# Minibinder variants against flagellar protein FlbT

The target is flagellar protein FlbT from Rhodobacterales.

Target sequence: MALRLTLKPNEKIVVNGCVIRNADRRQLLTIENHADIVRGVDLLDESEAGTPVKNVYYFIQSCLLRPDIRDELVPVIQKDLAKLVPIFHEEIGGHIFEAANHVSGRDFYKAMRALRPLIKYEARLLEMLQSKDAETTAAE

Starting binder: SLLEEFRAAWPFLRKLIKEDPKRGRKELKKFRERWQGDKTLSPEFSFLFKIFVWILKQLLAEAEAAQ

Predicted starting complex, target first:
């Protein structure tokens, strides 16, 4: 049941809603029992919340980190999740419903986990918009 | 190709919305009307179009608020 985490210098992690920032050196931690852990790579800055799925993910993250605004944000999150359904209907829409169920149960950690596959899918689609450098064009 | 059209529209609309939100709103409307309901889009391009529109609407709202 123990989990070993290597933390990069200055990395933030969230353990059961508690934000921990590592110091300026690489550290190894052992988490000896169960905890809901969000790694720094899975935390979004507000500047990264500029796509449909990342926007709602950021609001859910805010509920995890800010209990004082949860009641205010939950209805907004549920409306935003509903707006994602027409964008991502069919095979991947199940992740949206899973996240909505978790938000209703106030399990924001699991709601964030449910959306991670959608974040990856959204990113893959958006890569199609990027004007890849000359290397990609030359390969055609 | 369709991908090339989306790639060309993306930087144009983003820049226009930032620099001239009034014209950006008109051009975004034209772009939406061109592709909305196009049954020839693959599912992936349909998703991409909807994501694209969502992002540009957010940028437009931000640009208009900054006036």

All structures and effects on binding described here come from computational prediction, not from laboratory measurement.

## L48I

Adding L48I to the binder should make binding weaker. Leu48, on binder helix 3, rests against the target's helical residues Leu125, Leu126 and Leu129. The isoleucine candidate has no reliable bound structure, which suggests that side-chain shape matters here as well as hydrophobicity. The starting binder remains the parent sequence.

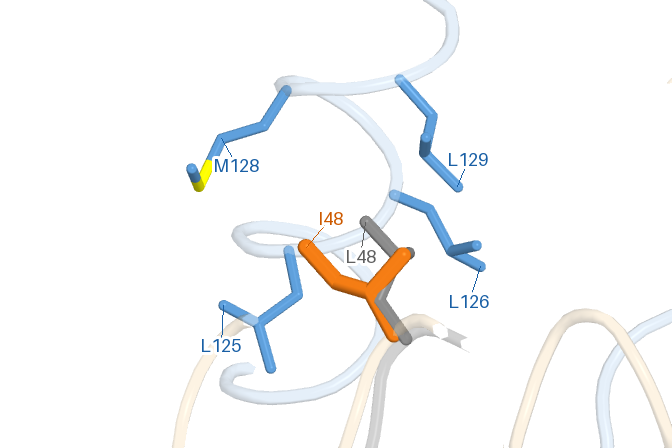
L48I beside target Leu125, Leu126, Met128 and Leu129, with the old side chain gray, the new one orange and target residues blue. Each close-up shows one of several predicted models, with close polar atoms joined by dashes; the discussion ignores those that don't recur across predictions.

## E44Y

Against the parent sequence, E44Y is predicted to give a poorer binder. Glu44, on binder helix 3, lies against target Leu125. A bulky ring may fit badly there, but the candidate cannot be placed with enough certainty to tell. Glu44 stays.

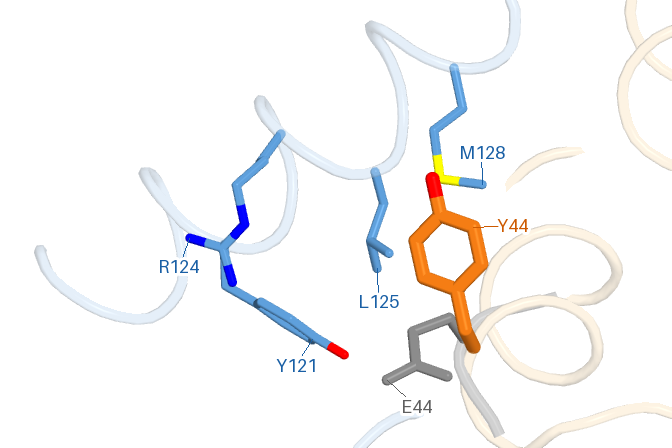
E44Y, overlaid on the earlier design's pose, with target Tyr121, Arg124, Leu125 and Met128.

## I55Y

In the modelled complex, I55Y is an affinity-reducing change. Ile55, on binder helix 3, meets Thr51 in a target loop. No dependable binding mode emerges with tyrosine, whose ring may be a poor match for that space. The mutation is dropped.

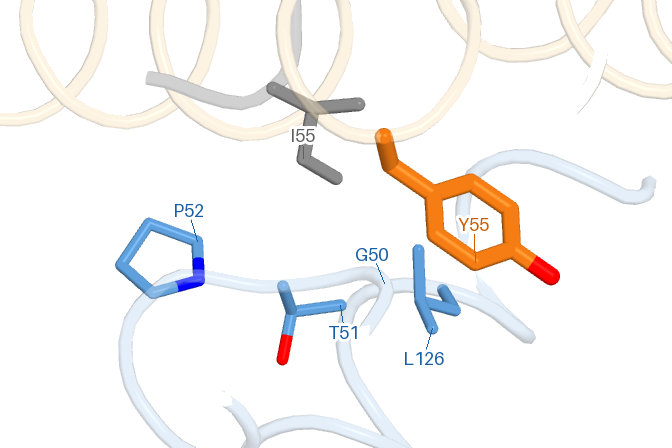
I55Y with target Gly50, Thr51, Pro52 and Leu126.

## W54I

The predicted verdict on W54I is a loss. Trp54, on binder helix 3, spreads across target Gly50, Thr51, Pro52 and Asn55. Isoleucine leaves the binder's placement uncertain, plausibly because it cannot supply the broad, flat face of an indole. Trp54 stays.

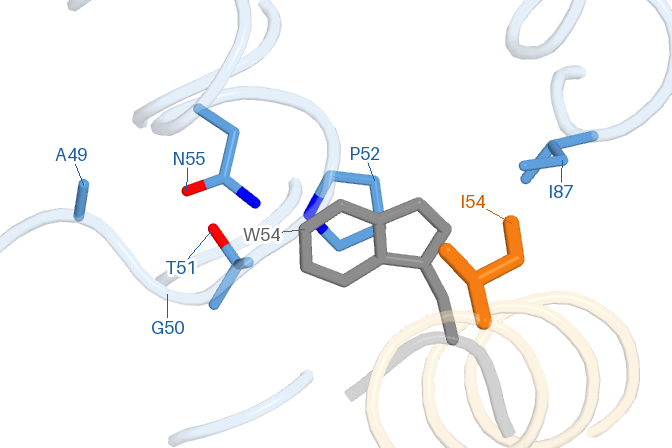
W54I with target Gly50, Thr51, Pro52, Asn55 and Ile87.

## F45M

With F45M, binding to the target rises, per the model. Phe45, on binder helix 3, leans on target Met128, whereas methionine only grazes it. The lighter contact does not itself explain the gain. F45M enters the parent sequence.

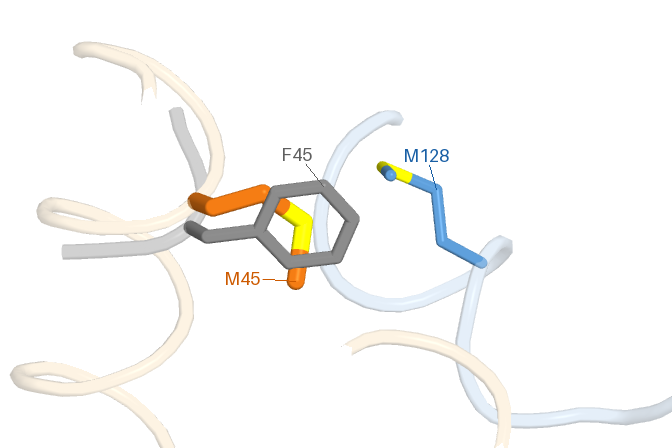
F45M with target Met128.

## R7A

The R7A candidate shows greatly reduced predicted binding. Arg7, on binder helix 1, hydrogen-bonds to the backbone of target Met128 and Ser131 and lies along Leu129, Ser131 and Lys132. Alanine has neither the reach nor the side-chain donors for this, a likely reason that no convincing complex forms. Arg7 is kept.

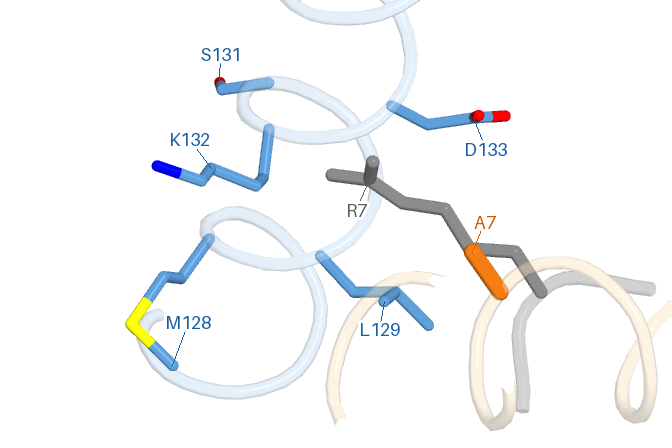
R7A with target Met128, Leu129, Ser131 and Lys132.

## W54F

Adding W54F should weaken binding. Binder residue 54 keeps target Pro52 and picks up Ile87, but gives up Gly50, Thr51 and Asn55. A new hydrogen bond from binder Gln58 to target Asn55 apparently does not make up for the smaller ring. The parent sequence is unchanged.

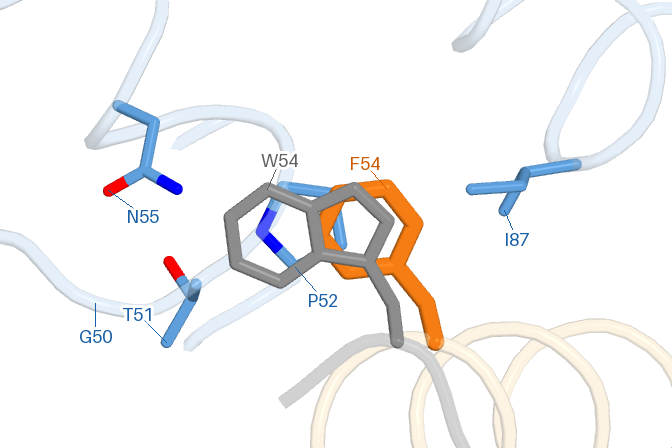
W54F with target Gly50, Thr51, Pro52, Asn55 and Ile87.

## I55L

Relative to the parent sequence, I55L is predicted to make a much poorer binder. Binder Ile55 now bridges target Thr51 and Leu126, while the leucine candidate finds no trustworthy position. As tyrosine also loses, the site may depend on isoleucine's branching close to the backbone. Ile55 stays.

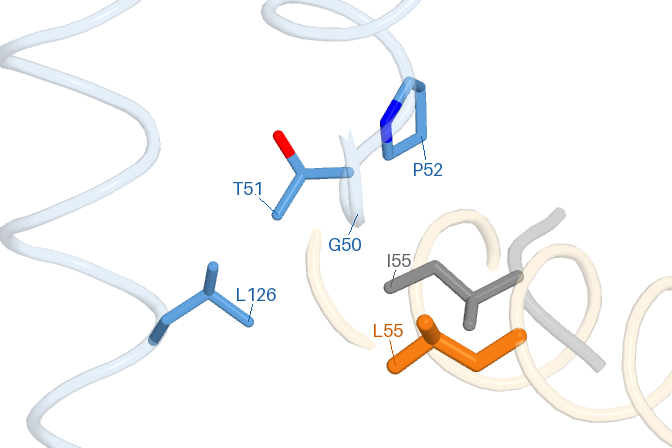
I55L with target Gly50, Thr51, Pro52 and Leu126.

## I51A

I51A is computed to be an affinity-reducing change. Ile51, on binder helix 3, nestles among target Pro52, Phe88 and Leu126, and alanine reaches only Pro52. Binder Pro43 gains contact with target His89, and binder Phe47 with target Glu122, but the gap at position 51 probably costs more. The mutation is set aside.

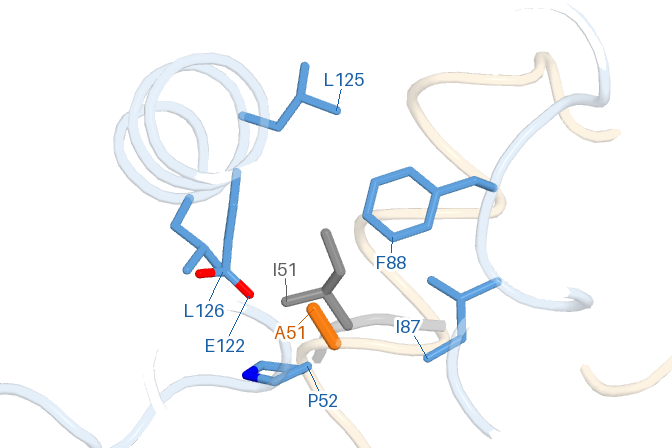
I51A with target Pro52, Phe88, Glu122 and Leu126.

## L48Q

For L48Q, the predicted verdict is a large loss. Glutamine puts a polar amide where binder Leu48 meets target Leu125, Leu126 and Leu129, and the bound arrangement becomes uncertain. Burying an amide among side chains that cannot hydrogen-bond is probably costly. Leu48 stays.

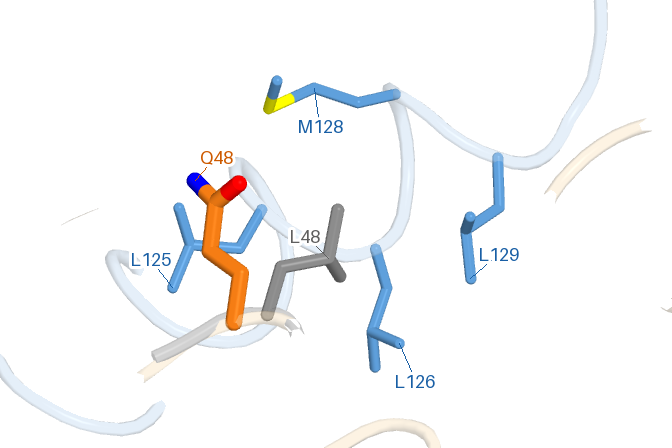
L48Q, overlaid on the earlier design's pose, with target Leu125, Leu126, Met128 and Leu129.

## L48H

With L48H, modelled binding drops sharply. The contacts of binder Leu48 with the same target leucines give way to an unreliable pose. Histidine and glutamine both lose heavily and isoleucine less so, suggesting that this patch needs a nonpolar partner, preferably leucine-shaped. The parent sequence stands.

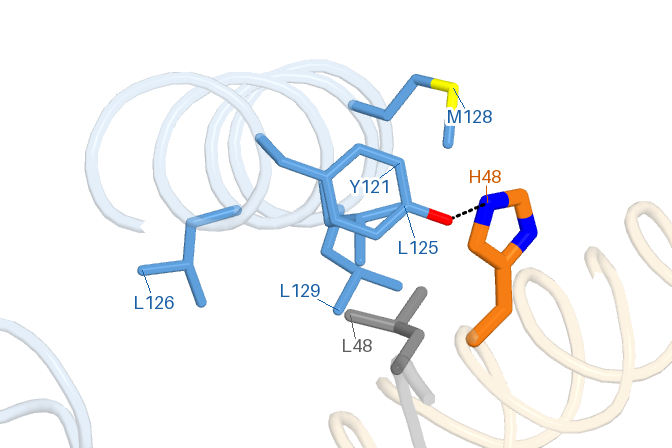
L48H with target Tyr121, Leu125, Leu126 and Leu129.

## F52Y

The F52Y candidate shows far weaker predicted binding. Phe52, on binder helix 3, sits against target Leu129. Tyrosine adds only a hydroxyl, yet no credible complex results, perhaps because that group brings length and polarity to a snug hydrophobic spot. The mutation is not kept.

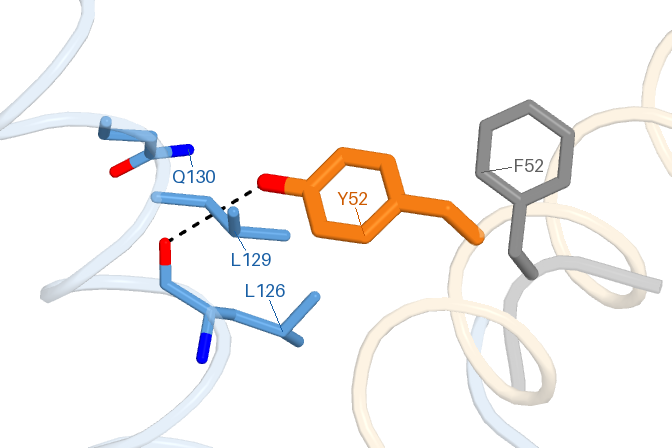
F52Y with target Leu126, Leu129 and Gln130.

## E44P

Introducing E44P should loosen binding. Where binder Glu44 rests on target Leu125, proline only brushes Tyr121 and Leu125, and binder Phe52 loses its contact with target Leu129. Proline's constrained backbone may shift how helix 3 sits. Glu44 is retained.

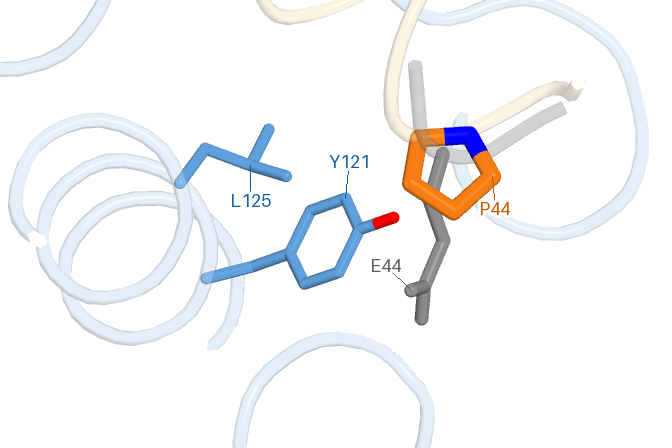
E44P with target Tyr121 and Leu125.

## F6I

Against the parent sequence, F6I is predicted to leave a far poorer binder. Phe6, on binder helix 1, makes only glancing contact with target Leu129, too little to explain why the candidate has no well-defined pose. The ring may instead support the binder's own fold. Phe6 stays.

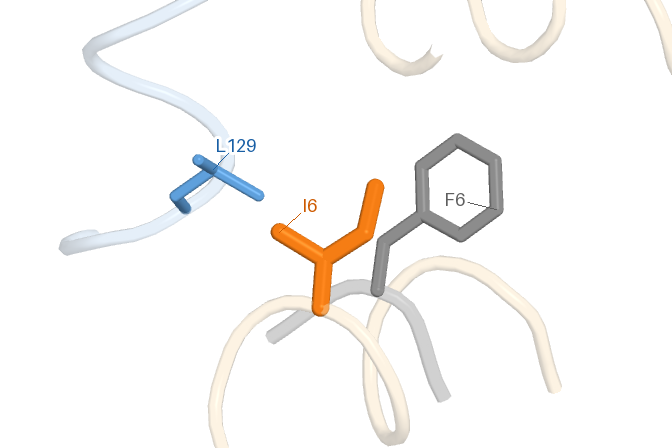
F6I with target Leu129.

## F52M

In the modelled complex, F52M is a strongly affinity-enhancing change. Methionine keeps phenylalanine's contact with target Leu129, and binder Ile51 gains one with target Glu122. A flexible, nonpolar chain may let helix 3 settle better than either aromatic ring does. F52M joins F45M in the parent sequence.

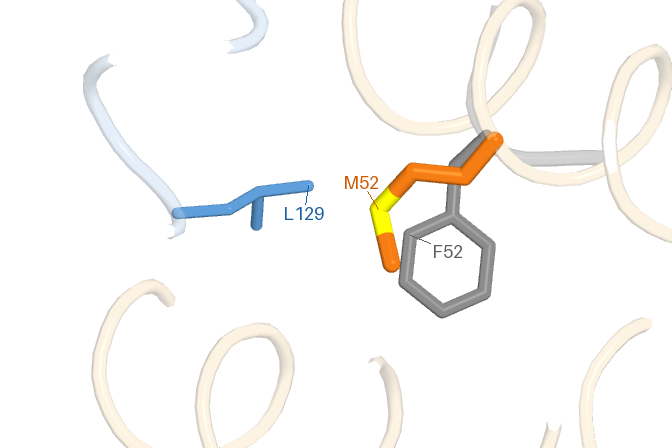
F52M with target Leu129.

## W54F with Met52 in place

On the updated parent sequence, the predicted verdict on W54F is a loss. Phenylalanine holds target Thr51 and Pro52 but lacks tryptophan's contacts with Gly50 and Asn55. The full indole again seems necessary to cover this surface, and binder Trp54 stays.

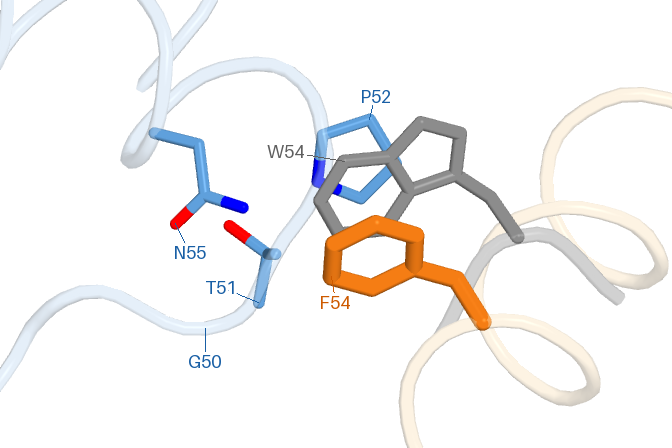
W54F with target Gly50, Thr51, Pro52 and Asn55.

## I51W

With I51W, binding falls steeply, per the model. Binder residue 51 keeps target Pro52, Glu122 and Leu126, trades Phe88 for Leu125 and Leu129, and hydrogen-bonds to Glu122. However, binder Glu44 loses target Leu125, and binder Leu48 and Ile55 both lose target Leu126. The large ring seems to prop its neighbours away from the surface. Ile51 is kept.

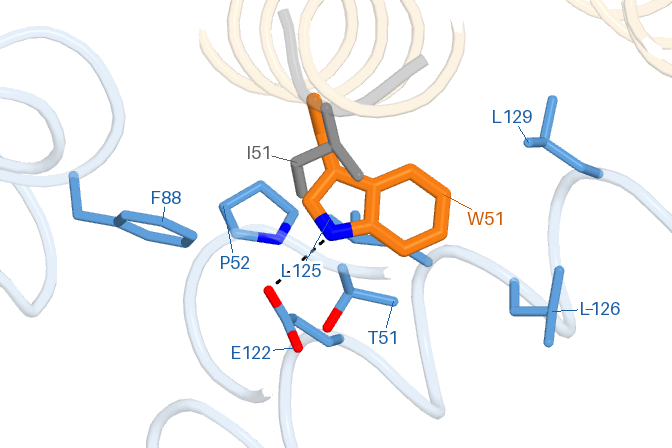
I51W with target Pro52, Phe88, Glu122, Leu125, Leu126 and Leu129.

## F47S

The F47S candidate shows improved predicted binding. Phe47, on binder helix 3, contacts target Ile87, Phe88, His89, Tyr121 and Leu125. Serine replaces that packing with a hydrogen bond to the backbone of target Ile87. A small polar group may suit this accessible backbone better than a bulky ring. F47S is carried forward.

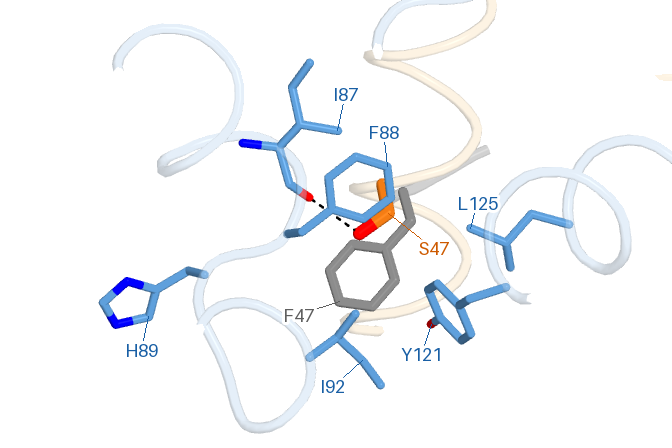
F47S with target Ile87, Phe88, His89, Tyr121 and Leu125.

## The resulting binder

The best design combines F45M, F47S and F52M. It is predicted to bind far better than the starting binder, and its interface is modelled with confidence.

Final sequence: SLLEEFRAAWPFLRKLIKEDPKRGRKELKKFRERWQGDKTLSPEMSSLFKIMVWILKQLLAEAEAAQ

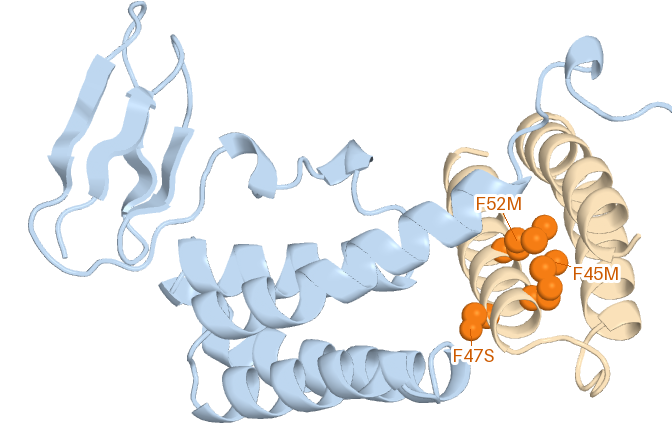
The whole final complex, with the target pale blue, the binder pale orange and side chains that differ from the start as orange spheres.

## What FlbT wants from a binder

The predictions favor a helix with closely fitted nonpolar side chains facing target Leu125, Leu126 and Leu129 and the nearby Pro52. On the binder, this means leucine at 48, isoleucine at 51 and 55, and flexible methionine at 52. Tryptophan at 54 covers target Gly50, Thr51, Pro52 and Asn55. Binder Glu44, against target Leu125, is preferred to tyrosine or proline. Binder Met45 and Phe6 are also favored, for reasons their target contacts leave unclear.

Around this core, polar binder side chains engage the target's backbone: Arg7 bonds to target Met128, Ser47 to target Ile87, and Lys50, which no candidate varies, to target Pro86.

The predictions argue against polar groups at binder position 48, tyrosine at 52, a much larger or smaller residue at 51, anything smaller than tryptophan at 54, and removal of Arg7. Even exchanging leucine and isoleucine at 48 or 55 is expected to weaken binding. More contact from one side chain is a poor guide by itself, since the wide-reaching Trp51 loses and the small Ser47 gains.